The surface this antibody Fv covered ran from a helix, through a loop with an exposed phenylalanine, to a strand beside a cluster of aspartates. It belonged to a polymerase beta nucleotidyltransferase domain-containing protein from Bacillota.

Target sequence: MNEAENIINEIKEKLIDTINPKAIILFGSTAKNDNDENSDIDLLIIWDGVEDLNNVQRRIKLREIIGFVNKPLDILTYTSDELKQVIKDDRSFTATIIKEGKIIYG

Starting antibody: VH: QVQLQQPGAELVKPGTSMKLSCKASGYTFTDYVMHWVKQRPGQGLEWIGMIFTYSGSAKYNENFKSKATLTVDKSSSTAYMQFSSLTSEDSAVYYCVREIEPGIYPHYIMGYWGQGTTLTVSS VL: DIVLTQSPASLAVSLGQRATISCRASESVTGRSNKYLHWYQQKPGQPPKLLIFRASNLQSGIPVRFSGSGSRTDFTLTINPVEADDVATYYCHQNFSYPYTFGSGTKLEIK

The two are predicted to dock like this:
Amino acid sequence: MNEAENIINEIKEKLIDTINPKAIILFGSTAKNDNDENSDIDLLIIWDGVEDLNNVQRRIKLREIIGFVNKPLDILTYTSDELKQVIKDDRSFTATIIKEGKIIYG
Amino acid sequence: QVQLQQPGAELVKPGTSMKLSCKASGYTFTDYVMHWVKQRPGQGLEWIGMIFTYSGSAKYNENFKSKATLTVDKSSSTAYMQFSSLTSEDSAVYYCVREIEPGIYPHYIMGYWGQGTTLTVSS
Amino acid sequence: DIVLTQSPASLAVSLGQRATISCRASESVTGRSNKYLHWYQQKPGQPPKLLIFRASNLQSGIPVRFSGSGSRTDFTLTINPVEADDVATYYCHQNFSYPYTFGSGTKLEIK
């Protein structure tokens, strides 16, 4: 199990234990070559039940829950309702994540 | 507007400890990471670390881990860097730096710099 | 630690001409989704100022005559046309891997 896989599993466990998100999707470019293990970690987290937080505040809380990791970490988050709105354009970046990403939870 | 207020200069004796302040205004203090950067003439810029202003959790450059402690006071919107046991090598300008607003990714990009505190450690 | 090597260390350019500053990283600073290389301008007696983030994105309030390009280990800051206000030292910076590091700087002068 490589370092990136260990980090992703730790993040997954922290998020499940703390907020139990609706889904966690691993994404990034479809180009998988020798530098994938040294690439940033890209996560889309669907998190419901936090209506009193705006999107920036949710990202900050997620960063704090995950903590600092030894790889670049990119976090995208939406509520289910926000996700529905964003993916109405099926060419959007987020729609591509949903089509091509790896669901690791949810 | 984002403003980070730092004292202009501090003069201290070797072997003491002290705390540099960075008072933030013009934005919600707890929404953004704060970085600290050291600059010495001829040594360039060195990243000291960053702190989550909501939780107070910090990440350090290993070279500074024994020298500096980063903290925040949320009630006063102030970030602090405390030095242990100062030496002449600690004489430098120290900047606090707020990250730019995260887009769809929280990248920790240094965007808004305080004016810096010139720390002089002199016997 | 990722070492950022800037070239040239100093550069003299006539007003109205193009200045090109290079930054080479000892390891790739490009992930699958993002480029973790940024450019700062520092004038004497002032803090650094963010010009370009993620290799090519112009920070709000920065003139369009500044631009950035590059990927992986090789990045370029371009100033075109150079104006008198551009006299400064320019630094590249990476936040791909801890510790975050800066290039040694390129001093731009008007000849």

All structures and outcomes here were computed by modelling, and none was measured. Antibody residues carry H: or L: for the heavy or light chain, target residues have no prefix, and numbering is sequential along each chain.

At the start, the heavy chain covered the helix and loop, with H:E99 salt-bridged to R63, H:S55 hydrogen-bonded to E64, and several side chains around F68. CDR-L1 faced the acidic D40, D42 and D74. Each variant was built on, and compared with, the best design so far: the incumbent.

For H:Y108->F with L:N34->S, the call was that predicted binding stayed about flat. Without its hydroxyl, the CDR-H3 ring kept F68 but left R63. The shorter serine in CDR-L1 gave up a hydrogen bond to D74, as did nearby L:Y36. These contacts seemed dispensable, but the incumbent stayed.

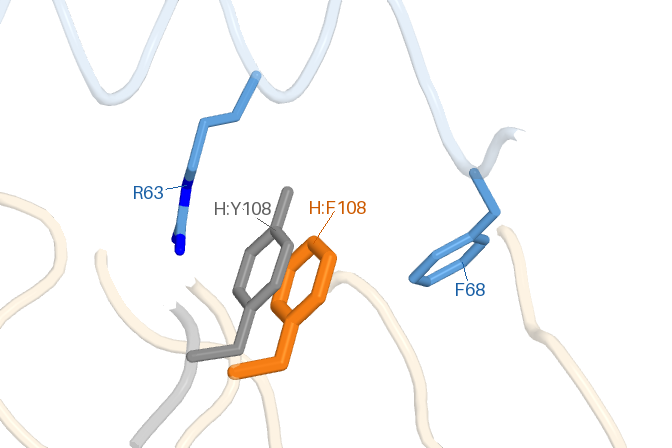
H:Y108->F beside target R63 and F68, with the old side chain gray, the new one orange and target residues blue. Each close-up shows one of several predicted models, with close polar atoms joined by dashes; the text follows the consensus of the predictions, so the two can differ.

The predicted change in binding for H:S55->R, H:S57->V and H:I104->M was a large decrease. In CDR-H2, H:S55 had bonded to E64 and H:S57 had grazed F68, while H:I104 in CDR-H3 had no stable partner. The variant could not be placed reliably, so crowding by arginine at a small serine's site was only a guess.

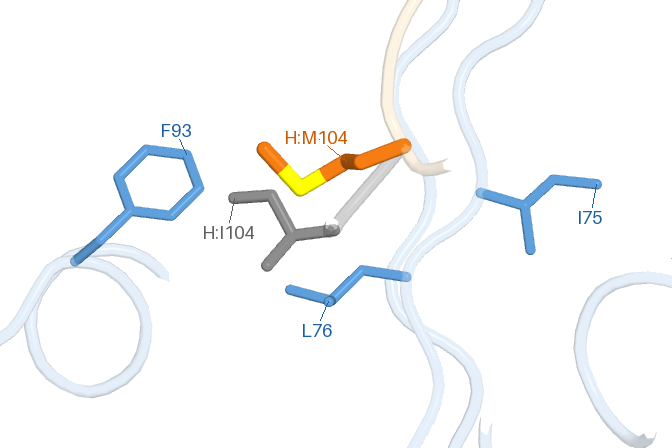
H:I104->M with target I75, L76 and F93.

With L:S33->R and L:F96->L, modelled binding was essentially unchanged relative to the incumbent. Arginine replaced a hydrogen bond to D42 with salt bridges to D42 and D74 and reached F93, while leucine in CDR-L3 preserved contact with N38 and P72. However, L:N34 and L:Y36 lost their bonds to D74, perhaps offsetting the charge pairing. Neither mutation was kept.

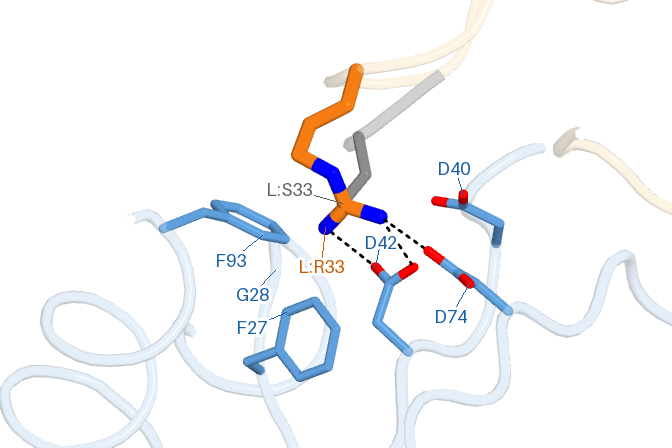
L:S33->R among target D40, D42, D74 and F93.

The call for H:Y105->S with L:S33->R was that predicted binding went up. Arginine made the same contacts, again at the expense of the L:N34 and L:Y36 bonds to D74. In CDR-H3, a ring resting against D74 became a serine hydrogen-bonded to it. A small donor plausibly suited that carboxylate better, although serine was never tested alone. This pair became the incumbent.

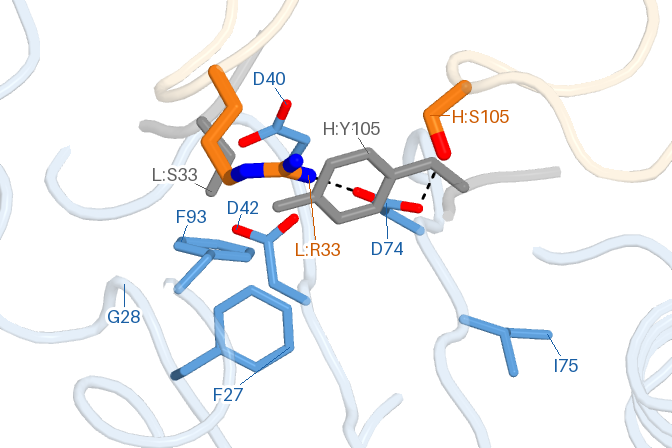
L:S33->R and H:Y105->S around target D42, D74 and F93.

For H:I104->P with L:Y98->F, the computed change in binding was a decrease. Proline met L76, where isoleucine had only brushed R59, and the CDR-L3 phenylalanine spread from N70 to F68 and V69. Meanwhile, H:P102 left I60, and backbone hydrogen bonds from H:G103 to R59 and L:R32 to D40 disappeared. Those losses may have outweighed the new packing.

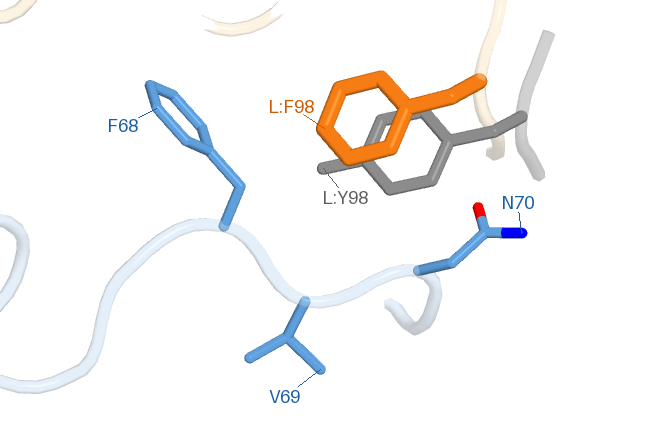
L:Y98->F beside target F68, V69 and N70.

Combining H:E99->D, H:S105->N and L:F96->V left predicted binding greatly weakened relative to the incumbent. The original residues had supplied the R63 salt bridge, a hydrogen bond to D74 and packing against P72. Aspartate might have been too short to reach R63, but no trustworthy model of the complex emerged to assign blame.

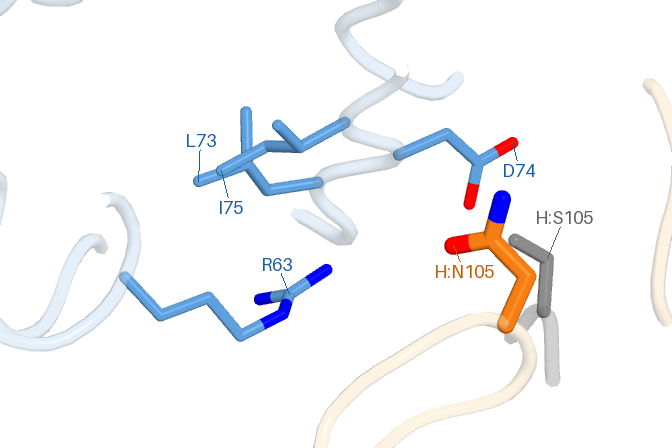
H:S105->N near target R63, L73, D74 and I75.

The call for L:R32->N, L:F96->L and L:Y98->F was that predicted binding went down. Asparagine traded arginine's contact with G28 for S29 and S39, hydrogen-bonding to S29 and the D40 backbone. Leucine held P72 and added N38, while phenylalanine met F68 and the N70 region. Despite further gains by H:H107 and L:N34, H:S105 lost its D74 bond. That loss, or removing a positive charge near the aspartates, could have mattered.

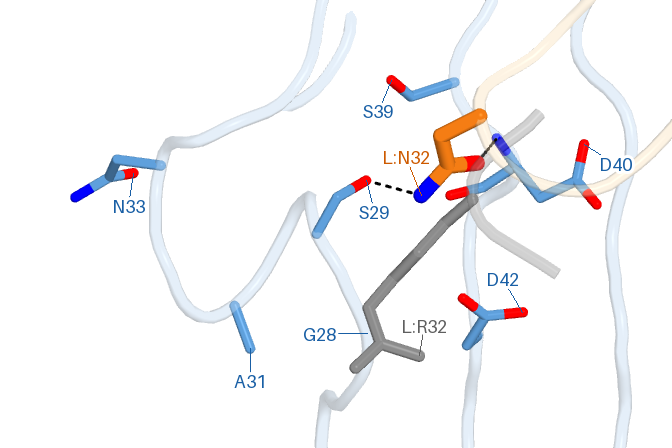
L:R32->N beside target G28, S29, S39 and D40.

For H:T53->K with L:R32->H, the expected change in binding was close to none. Lysine in CDR-H2 merely skimmed E64, as threonine had, so opposite charges alone produced no salt bridge. Histidine kept G28 and the backbone bond to D40 while adding F27 and D42, suggesting that arginine was not essential here. L:N34 regained D74, but L:R33 lost its bridge to D42. The incumbent stood.

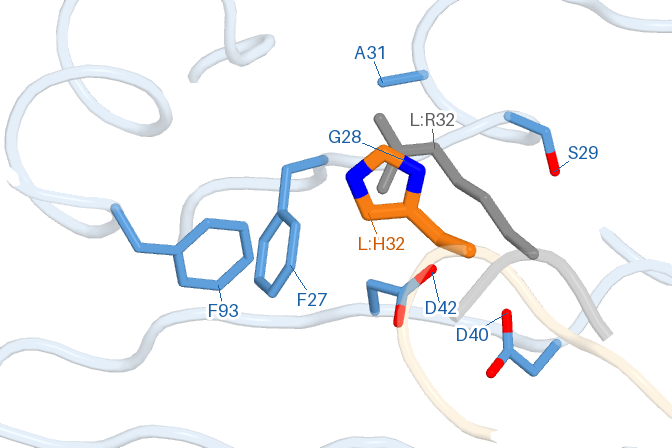
L:R32->H among target F27, G28, D40 and D42.

With H:F52->W and L:R32->M, modelled binding was weakened relative to the incumbent. The larger CDR-H2 ring retained R63, E64 and F68 but lost G67, and H:P102 replaced H:Y108 against R63. Methionine shifted from G28 to S29, keeping the backbone bond to D40. Extra bulk at the helix end, or a nonpolar side chain near the aspartates, may have fitted poorly.

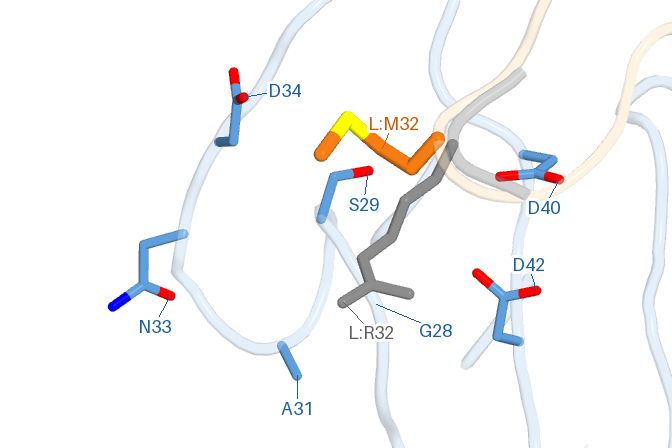
L:R32->M near target G28, S29 and D40.

The call for H:F52->L, H:I104->P and H:P106->I was that predicted binding rose. Leucine kept E64 and F68 while releasing R63 and G67. H:P104 lay against D74 and paired its backbone with that of I75. Where H:P106 had made no lasting contact, isoleucine nestled among R63, V69, L73 and I75 and paired its backbone with that of L73. H:H107 also gained bonds to the V69 and K71 backbones.

CDR-H3 thus ran along the target's strand, plausibly helped by the backbone NH that isoleucine has and proline lacks. This apparently outweighed losing the H:S105 bond to D74 and the contacts of H:Y108 with F68 and L:R33 with F93. All three mutations were carried forward, with no separate credit possible.

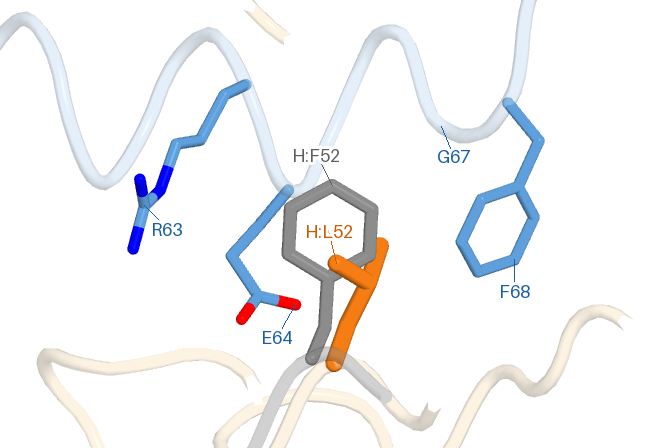
H:F52->L beside target R63, E64, G67 and F68.

For H:L52->I with H:P104->R, the predicted change in binding was a steep decrease. Isoleucine held F68 but lost E64, and neighbouring H:S55 lost its bonds to E64. Arginine kept the I75 backbone pairing without touching D74, and H:I106 slipped off V69. Renewed contacts from H:S105 and H:Y108 did not compensate. Isoleucine's branching near the backbone may have disturbed CDR-H2, or proline's rigidity may have been missed.

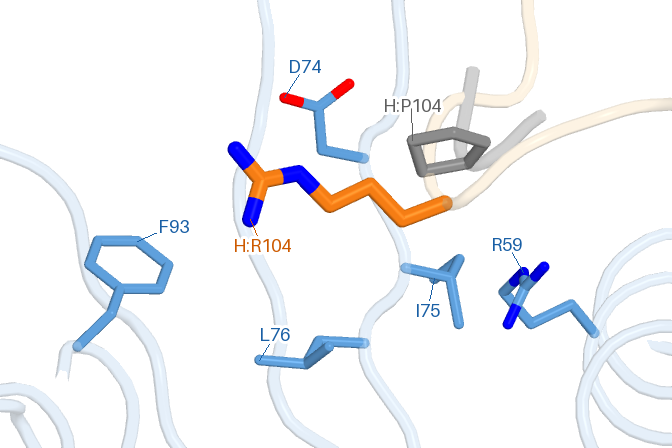
H:P104->R near target R59, D74, I75 and L76.

With H:T53->V, H:P102->G and H:S105->T, computed binding was weaker than the incumbent's. Valine remained marginal at E64, glycine only skirted R63, and threonine turned a faint D74 contact into a hydrogen bond. Yet H:G103 lost its R59 bond, H:P104 left D74, and H:I106 exchanged V69 for I66. Replacing rigid proline with flexible glycine may have loosened CDR-H3.

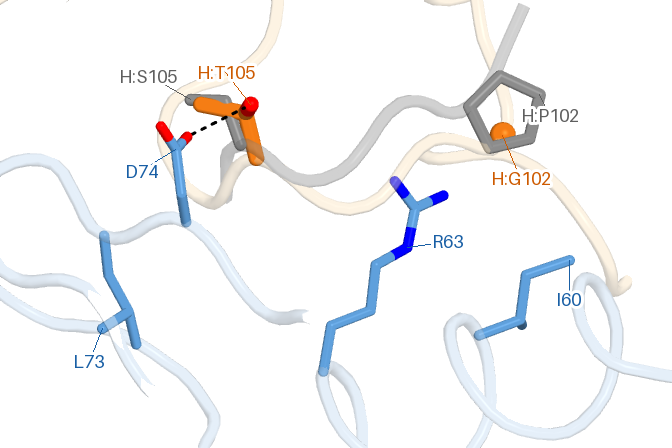
H:S105->T and H:P102->G with target I60, R63, L73 and D74.

The call for L:S97->M with L:Y98->R was that predicted binding fell sharply. Methionine, like serine, hardly reached N70. Tyrosine had lain across F68, V69 and N70 and bonded to the latter two, whereas arginine retained only the bond to the V69 backbone. H:P104, H:I106 and H:H107 also lost contacts, despite gains elsewhere. The loop seemed to prefer a flat ring here.

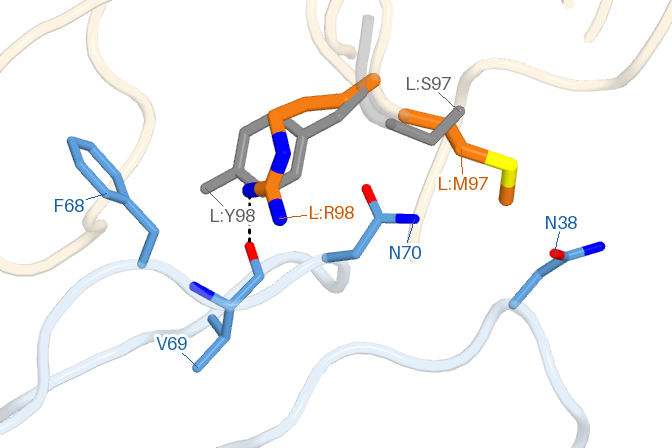
L:Y98->R and L:S97->M beside target N38, F68, V69 and N70.

For H:L52->R with L:R33->S, the modelled change in binding was a decrease. The new arginine touched more of the helix end and bonded to the R63 and G67 backbones, but brought its positive charge close to that of R63. Serine reduced the D42 and D74 salt bridges to a hydrogen bond with D42. Both changes plausibly worsened the charge match, and H:S55, H:P104 and H:I106 also shed contacts.

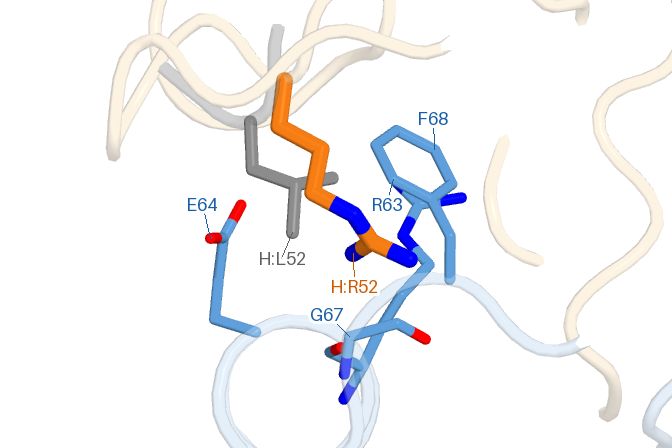
H:L52->R among target R63, E64, G67 and F68.

With H:S57->Q and H:H107->R, predicted binding improved relative to the incumbent. Glutamine exchanged serine's contact with F68 for a hydrogen bond to the E64 backbone. Arginine bonded to the backbones of V69 and N70, where histidine had used V69 and K71, and still lay against K71 and P72. Long donors may have suited these exposed carbonyls. L:R32 also no longer sat close to the like-charged target K32, although H:I106 lost V69 and L:R33 lost its bridge to D74. Both mutations were kept.

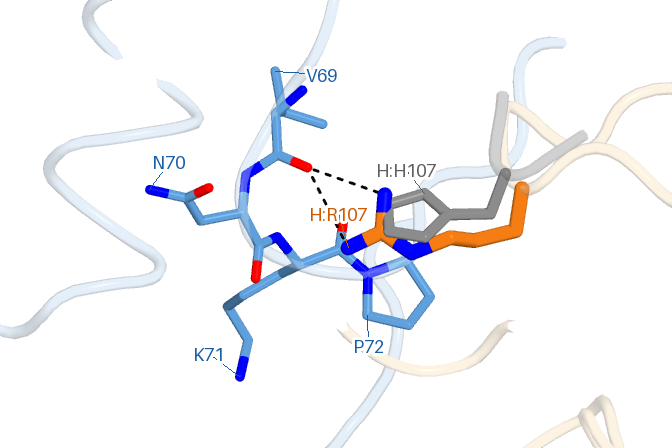
H:H107->R along target V69, N70, K71 and P72.

That variant was the best overall, with a confidently modelled interface and far better predicted binding than the start. It carried H:F52->L, H:S57->Q, H:I104->P, H:Y105->S, H:P106->I, H:H107->R and L:S33->R.

Final antibody: VH: QVQLQQPGAELVKPGTSMKLSCKASGYTFTDYVMHWVKQRPGQGLEWIGMILTYSGQAKYNENFKSKATLTVDKSSSTAYMQFSSLTSEDSAVYYCVREIEPGPSIRYIMGYWGQGTTLTVSS VL: DIVLTQSPASLAVSLGQRATISCRASESVTGRRNKYLHWYQQKPGQPPKLLIFRASNLQSGIPVRFSGSGSRTDFTLTINPVEADDVATYYCHQNFSYPYTFGSGTKLEIK

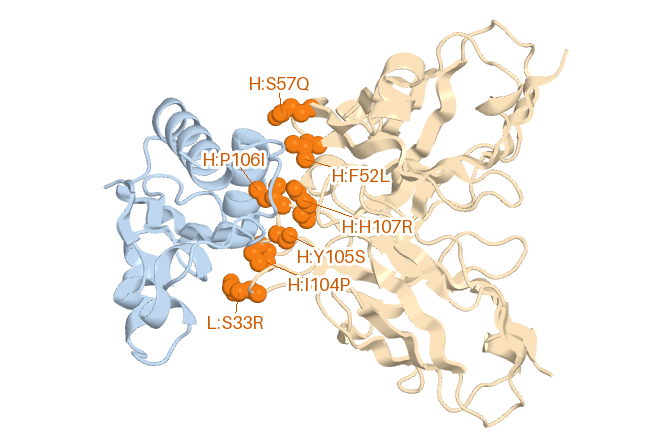
The final complex, with the target pale blue, the antibody pale orange and side chains that differ from the start as orange spheres.

The predictions favored a CDR-H3 that paired its backbone with L73 and I75, with proline at H:104, a small polar residue at H:105, a branched hydrophobe at H:106 and a long donor at H:107 for the loop's backbone. At the helix, they favored glutamate at H:99 opposite R63, leucine at H:52 against E64 and F68, and donors at H:55 and H:57 for E64. On the light chain, they favored arginine at L:33 facing D42, polar neighbours for D40 and D74, and keeping tyrosine at L:98.

Because mutations came in groups, the warnings apply to combinations. Predicted binding suffered in variants that put positive charge beside R63, shortened H:E99, enlarged H:S55, or replaced H:P102, H:P104 or L:Y98. New contacts were often of little use when established backbone bonds and packing were lost in exchange.